The target is the surface-adhesin protein E-like domain-containing protein from unclassified Betaproteobacteria.

Target sequence: MKKNKLKNFLFIGTLIFSPPTYAEFVWVHFSHNKVATFFYDPSTLKENKHFKDILILANYTKPNRSGEHSVIVKQKFDCKRARYKIMRLESHALKNGKGPVITEYPGQKQWRPVVSSTPDSDLLKIICLK

Starting antibody Fv, with the heavy chain (HC) and light chain (LC) each numbered sequentially: VH: QVQLKESGPGLVAPSQSLSITCTVSGFSLTSYPVSWIRQPPGKGLEWLGVIISSGYKYYNSAFLSRLSISKDNSKSQVFLKMNSLQTDDTAIYYCVRISGPPMDVWGAGTTVTVSS VL: DVLMTQTPLSLPVSLGDQASISCRSSQSLDDPYLLPTLEWYLQKPGQSPQLLIYKISDRFSGVPDRFSGSGSGTDFTLKINRVEAEDLGLYYCFQSTIYTETFGGGTKLEIK

Computed backbone of the complex, before any changes:
């Protein structure tokens, strides 16, 4: 399968979301809860057998205690065992991954189960059915 | 030197309002959030709320109807106001700096007694 | 709101003992999008609380390495490898992952 526009943003620390000189993120809504609205960018999907890597945007309804209004998370999904792990996280002062980066988190090595009726279960159904 | 100092009324009658001022030094309120916490005599700590650098506020859900937090950046002051005091509002009240994420510097606290 | 349950309520020790304090949350704190924070505080007699551990396991500046924090999900632990007299007092866990922010009920570390 051939995707024409896999966005190859070389993420060099704090420059990940500077004004783009190339392609823009295409955020597609997939879920919401009381604290955030959730989007993914289909063009960032990387597949290796039953593993799927994807970028997820969470726009907080209100800024949190540290002034963060959105987060972008690179998650790896294991479609066979219905589990995920965080590969990288970046928080931003404004919605849509805009404004200064406040927190960077290199991710965790621990797998976590995808729990029913969560944003992750909604995304699992979308990206793992293909 | 980072410091926070609470100044309150000491004794307050029931049904009255509480006003506490937290004066900070060694840091800017435009850079750091400040949280309010209380401790009733012989009891545990209770989070009351926070005002973040931008001025946005979060309150403990149990206190939404009677608590307000505000600040004056130019005076380096944070204010706590609580209405409709009852005797179980007797506590030590603390203001605390948040150095995102932890509460790293605490004031010494001010004792407020609610009694007739 | 998240209820934080600490056990034991009182922990009598001899100096030099290993101490272990448990904190359990009523909801998982493992939300990937809420940037979870779990902290431990010590309140010595007559003093304001002081920060020991943040982000579950990171020691605050100046905290001795005999203190360690661990846990995930709903279960968190503070360990003190060899208790010293200066370690006596009230210990609180605190979460700020889920609104409203909440403390545990406290654990009194005291001499037998």
């Amino acid at each position: 399968m051939k995707k024409n526009k896999l966005k190859n943003f070389l993420f060099i620390g704090t420059l990940i979301f500077s004004p783009p000189t190339y392609a823009e993120f295409v955020w597609v809504h997939f879920s919401h809860n009381k604290v955030a609205t959730f989007f993914y960018d289909p063009s960032t999907l990387k597949e290796n057998k039953h593993f799927k890597d994807i970028l997820i945007l969470a726009n907080y309804t209100k800024p949190n205690r540290s002034g963060e209004h959105s987060v972008i998370v690179k998650q790896k999904f294991d479609c066979k065992r219905a589990r995920y792990k965080i590969m990288r996280l970046e928080s931003h002062a404004l919605k849509n991954g805009k404004g200064p980066v406040i927190t960077e988190y290199p991710g965790q090595k621990q797998w976590r189960p995808v729990v029913s009726s969560t944003p992750d279960s909604d995304l699992l159904k979308i990206i793992c059915l293909k | 030197q980072v410091q926070l100092k609470e100044s309150g009324p000491g004794l307050v009658a029931p049904s009255q309002s509480l006003s506490i001022t937290c004066t900070v030094s060694g840091f800017s309120l435009t850079s750091y959030p400040v949280s309010w916490i209380r401790q009733p005599p012989g009891k545990g700590l209770e989070w009351l709320g926070v005002i973040i650098s931008s001025g946005y506020k979060y309150y403990n859900s149990a206190f939404l109807s009677r608590l307000s937090i505000s600040k004056d950046n130019s005076k380096s002051q944070v204010f706590l106001k609580m209405n409709s005091l009852q005797t179980d509002d007797t506590a030590i009240y603390y203001c605390v700096r948040i150095s995102g994420p932890p509460m790293d510097v605490w004031g010494a606290g001010t004792t407020v007694t609610v009694s007739s | 709101d998240v209820l934080m349950t600490q056990t034991p309520l009182s922990l009598p020790v001899s100096l030099g003992d290993q101490a272990s304090i448990s904190c359990r949350s009523s909801q998982s704190l493992d939300d990937p999008y809420l940037l979870p924070t779990l902290e431990w505080y010590l309140q010595k007699p007559g003093q304001s609380p002081q920060l020991l551990i943040y982000k579950i396991s990171d020691r605050f500046s100046g905290v001795p390495d005999r203190f360690s924090g661990s846990g995930s999900g709903t279960d968190f632990t503070l360990k003190i490898n060899r208790v010293e007299a200066e370690d006596l007092g009230l210990y609180y866990c605190f979460q700020s992952t889920i609104y409203t922010e909440t403390f545990g009920g406290g654990t009194k570390l005291e001499i037998k």

Every structure and binding outcome here comes from a model, and none has been measured.

The first mutant, LC P32E, replaces a CDR-L1 proline that rests against target Y84 and I86. It underperforms the starting design by a wide margin in silico. No reliable pose emerges, perhaps because glutamate puts charge on a hydrophobic patch and loosens the loop. The starting design remains the baseline, the design on which each new mutant is built.

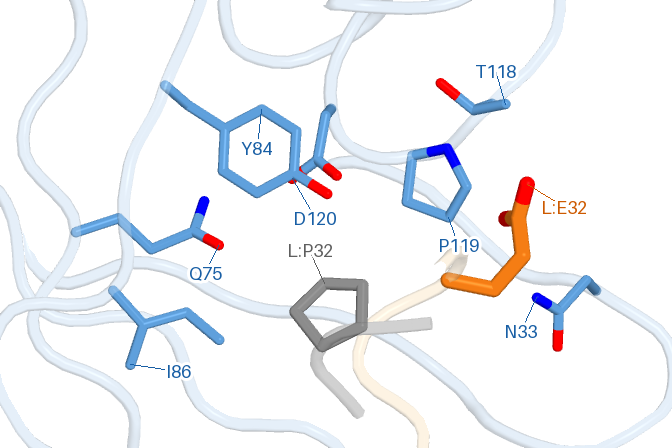
LC P32E overlaid on the earlier pose near target Y84 and I86, with the old side chain gray, the new one orange and target residues blue. Throughout, dashed lines are the polar contacts of just the one model drawn; some don't hold up in repeat predictions, and the text doesn't count them.

HC I98W enlarges a CDR-H3 residue that lies against target R65. The substitution is predicted to be very harmful. The antibody cannot be placed with confidence, suggesting too little room for an indole beside this arginine.

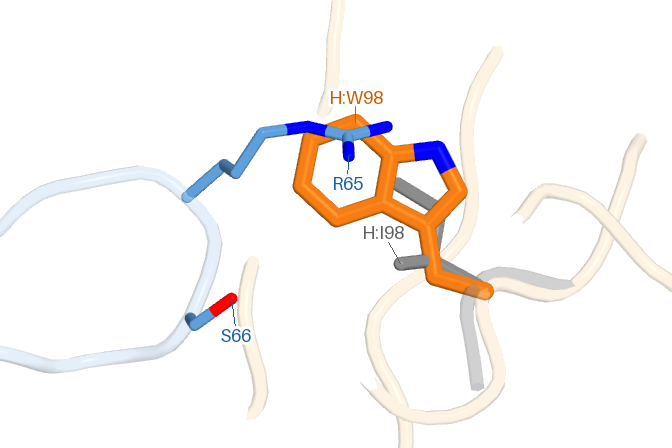
HC I98W overlaid on the earlier pose beside target R65 and S66.

HC I98V trims the same neighbor of target R65 and is paired with LC T97G, at a CDR-L3 position with no lasting target contact. This mutant outperforms the baseline in silico and replaces it. HC V98 makes no consistent contact and LC G97 only grazes target R65, but HC V50 now meets that arginine and the HC G100 backbone hydrogen-bonds to target S66. Smaller residues may let the target loop settle closer, though this comparison cannot separate the two substitutions.

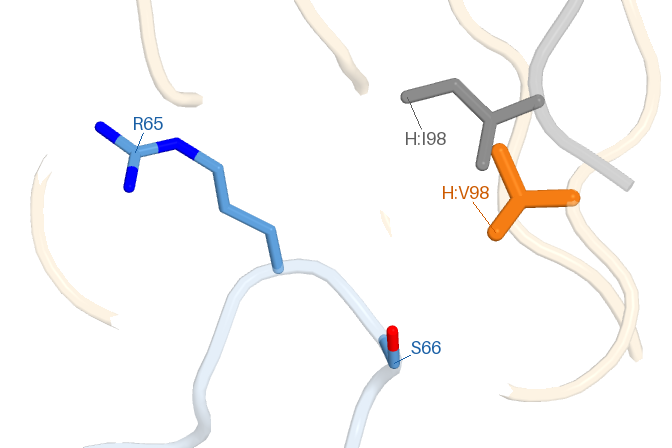
HC I98V beside target R65 and S66.

HC I52W and HC Y56L change two CDR-H2 residues that touch target P63, the isoleucine also reaching R65. Together they are predicted to be very harmful. The antibody adopts a different pose, with HC W52 on target P113 and HC L56 on target R83, W111, R112 and P113. The reshaped surface probably no longer fits its original site.

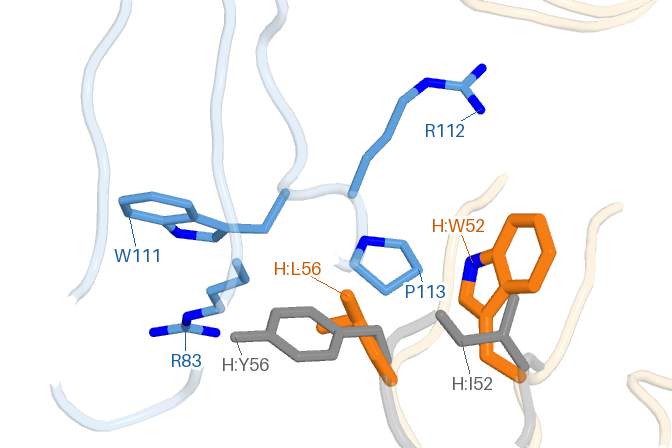
HC I52W and HC Y56L near target R83, W111, R112 and P113, with the old binder overlaid on the new pose.

LC Y99G removes a CDR-L3 ring that leans on target V35. It is predicted to be harmless, but offers no gain and is not kept. The contact disappears, as do those newly made by HC V50 and HC G100, so the contacts do not explain the tolerance.

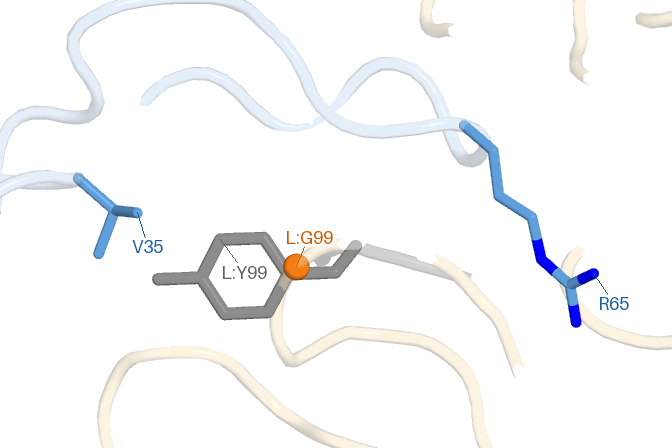
LC Y99G with target V35 and R65.

HC Y56A and LC L35V shrink two side chains, the first touching target P63 and the second target V71 and L89. In silico, the pair underperforms badly. No dependable pose is found. Lost packing is a plausible cause, but either substitution could be responsible.

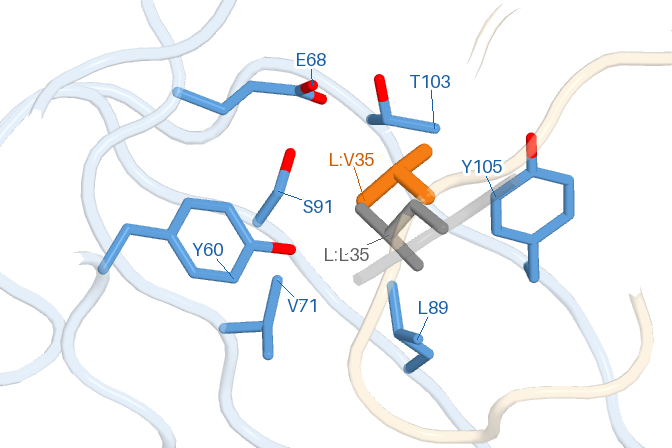
LC L35V among target Y60, V71, L89 and S91.

LC E101D shortens a CDR-L3 glutamate lying alongside target R65. The prediction is that this is harmful. Aspartate forms a salt bridge with the arginine, while HC G100 loses its hydrogen bond to target S66. The shorter acid may pair up at the expense of the surrounding fit.

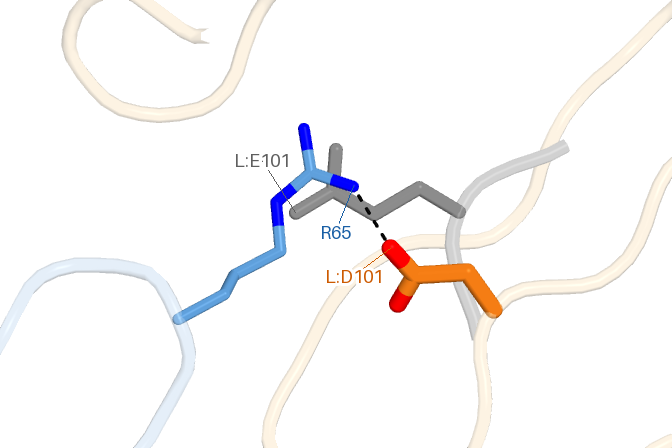
LC E101D beside target R65.

LC L34E puts an acid in place of a CDR-L1 leucine that contacts target V35 and Y60. The mutant strongly outperforms the baseline in silico and is carried forward. The glutamate has no stable target partner, but LC Y33 gains target V71 and I86, and LC L35 gains target Y60. A few contacts elsewhere lapse, including HC I52 with target R65. The benefit is probably indirect, with CDR-L1 settling better onto the target's strands.

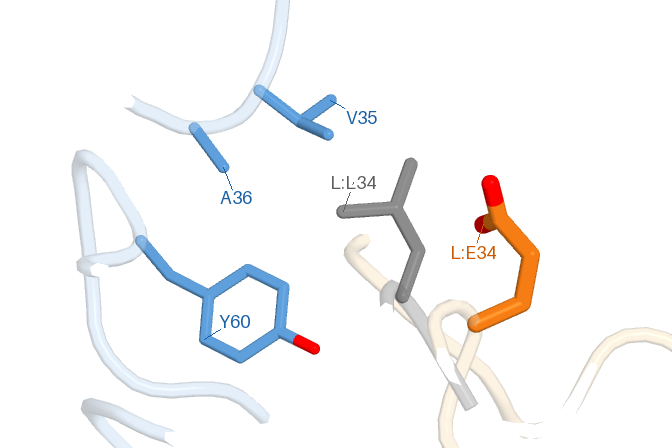
LC L34E near target V35, A36 and Y60.

HC Y56S exchanges the ring covering target K62 and P63 for a small polar group. This is predicted to be very harmful. Serine holds no contact, the pose shifts, and even LC Y33 loses its backbone hydrogen bond to target Y60. The tyrosine appears to help orient the whole antibody.

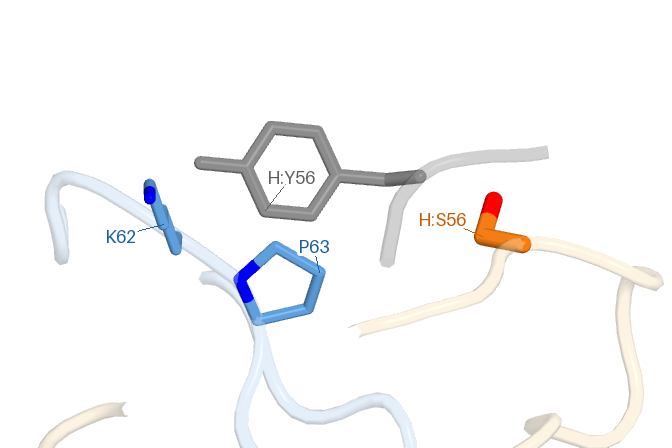
HC Y56S beside target K62 and P63.

HC P33N replaces a CDR-H1 proline that only brushes target R65 and S66. Predicted to be helpful, it joins the baseline. Asparagine hydrogen-bonds to the backbone of target R65, and HC I52 regains its contact with that residue. Turning a marginal contact into a directional bond likely steadies the target loop.

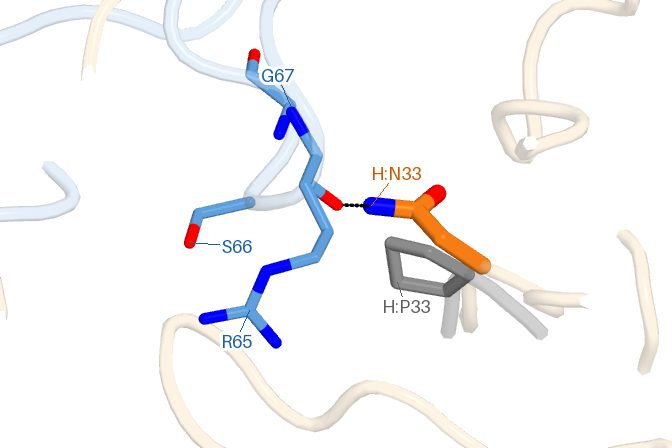
HC P33N beside target R65, S66 and G67.

LC G97T restores the original threonine where glycine just skims target N64. The reversion underperforms severely in silico and yields no trustworthy pose. Glycine therefore matters in its own right in this background, possibly by allowing a backbone shape that threonine disfavors.

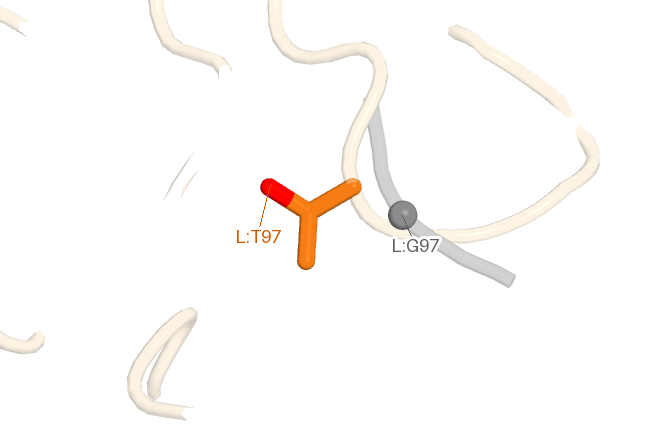
LC G97T overlaid on the earlier pose, with no target residue close enough to draw.

HC G100R adds a long cationic side chain where CDR-H3 lightly touches target S66. The predicted effect is very harmful. Arginine reaches target T103, but HC Y56, LC P32 and LC F94 lose target K62, Q108 and R65, respectively. Making room for it seems to disturb both chains' contacts.

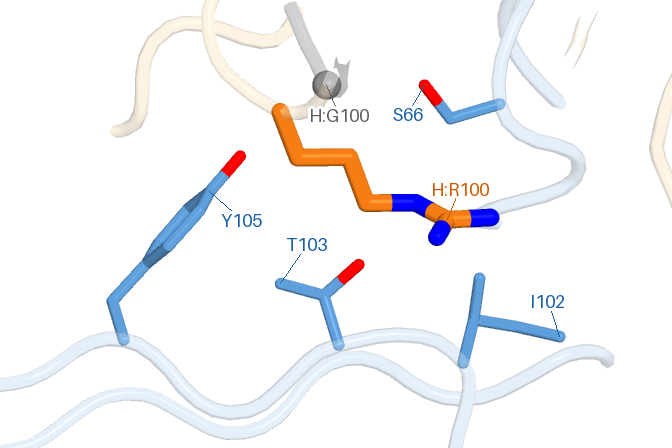
HC G100R near target S66 and T103, with the old binder overlaid on the new pose.

LC E101D is now tried on the updated baseline, where the glutamate still lies against target R65. Here it underperforms by a large margin in silico, without a convincing pose. Side-chain reach may matter more in this version of the interface.

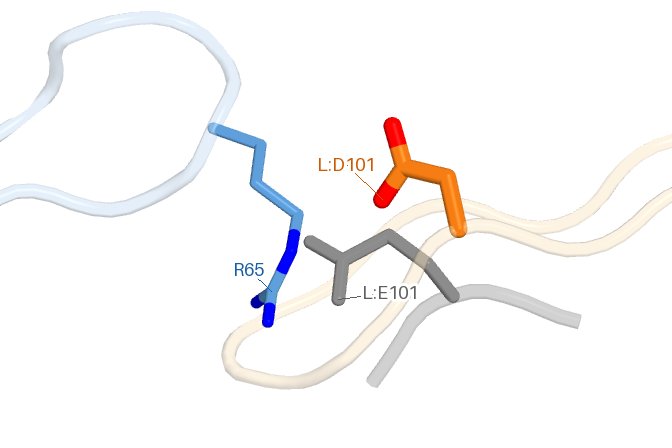
LC E101D and target R65 in the updated background.

LC S96R replaces a CDR-L3 serine that hydrogen-bonds to target R65. It is predicted to be very harmful. The new arginine bonds to target S66 instead, and HC Y58 loses its hydrogen bond to the target R65 backbone. Crowding and repulsion between the arginines are likely causes.

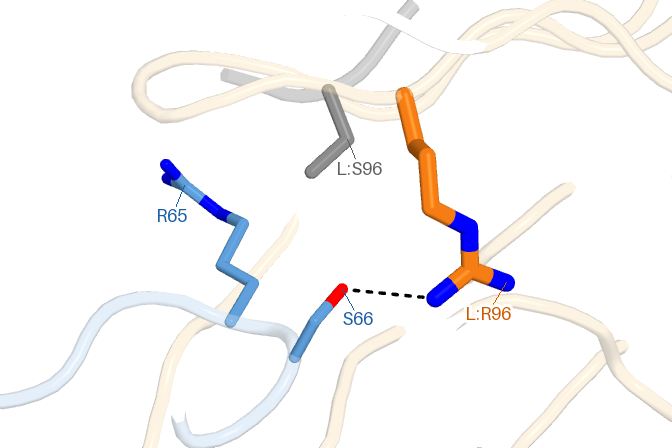
LC S96R beside target R65 and S66.

LC Y99W enlarges a ring that by now touches target V35, K62 and N64 and hydrogen-bonds to the backbone of T61 and K62. The mutant performs about level with the baseline in silico, so tyrosine stays. Tryptophan covers much the same surface and bonds to the backbone of target K62 and P63, apparently an even trade.

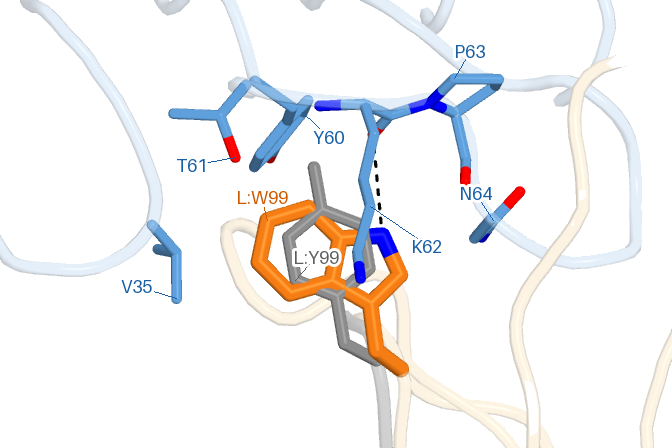
LC Y99W near target V35 and the stretch from Y60 to N64.

HC N33L and LC E101D alter two partners of target R65, the first bonded to its backbone and the second resting against it. The combination underperforms heavily in silico, and its pose is uncertain. Leucine cannot supply the side-chain hydrogen bond, but LC E101D alone is already very damaging, so leucine's share is unknown.

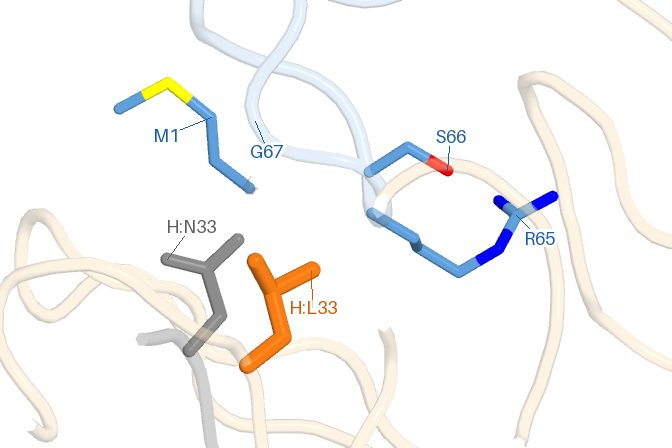
HC N33L near target R65, S66 and G67.

LC E101V swaps the glutamate beside target R65 for a short, nonpolar branch. The substitution is predicted to be harmful. Valine scarcely reaches the arginine, and HC V98 loses a contact with it too. As with aspartate, insufficient length is a plausible explanation.

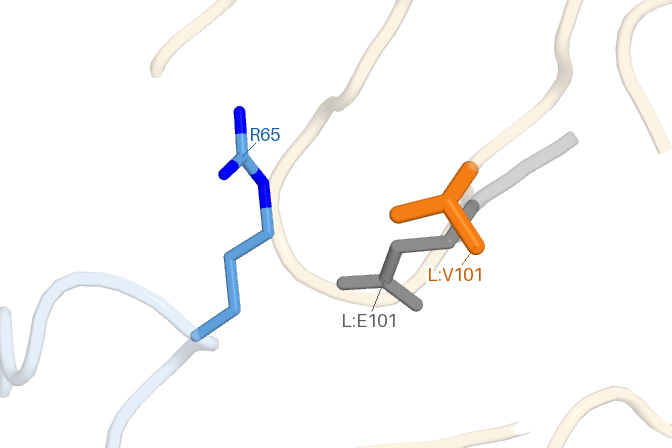
LC E101V beside target R65.

The best design carries HC P33N, HC I98V, LC L34E and LC T97G. It far outperforms the starting antibody in silico, and its interface is modelled with confidence.

Its sequence is: VH: QVQLKESGPGLVAPSQSLSITCTVSGFSLTSYNVSWIRQPPGKGLEWLGVIISSGYKYYNSAFLSRLSISKDNSKSQVFLKMNSLQTDDTAIYYCVRVSGPPMDVWGAGTTVTVSS VL: DVLMTQTPLSLPVSLGDQASISCRSSQSLDDPYELPTLEWYLQKPGQSPQLLIYKISDRFSGVPDRFSGSGSGTDFTLKINRVEAEDLGLYYCFQSGIYTETFGGGTKLEIK

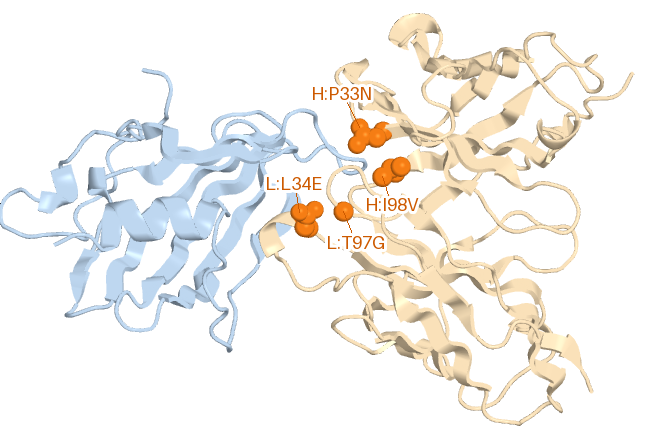
The whole final complex, with the target pale blue, the binder pale orange and the side chains that differ from the start as orange spheres.

The predictions favor a binder that closely encloses target R65. HC V50, HC I52, HC V98 and LC F94 provide nonpolar walls, LC E39 supplies a salt bridge, and LC S96 and the HC P101 backbone add hydrogen bonds. HC N33 and HC Y58 bond to the arginine's backbone. Around this pocket, glutamate is preferred to aspartate or valine at LC 101, and glycine to threonine at LC 97.

Along the same target loop, the predictions favor tyrosine at HC 56, over target K62 and P63. LC 99 is more forgiving, accepting glycine in one background and tryptophan in another.

The other anchor is CDR-L1, where LC P32, LC Y33 and LC L35 lay rings and aliphatic surface on target F38, A58, Y60, V71, V73 and I86, while LC D30 pairs with target R112. LC 34 does better in silico as a glutamate with no fixed contact than as a leucine touching the target.

The predictions argue against bulk or positive charge around target R65, an acid at LC 32, and removal of the HC 56 ring. A new contact counts for little when making it disturbs the fit of the rest.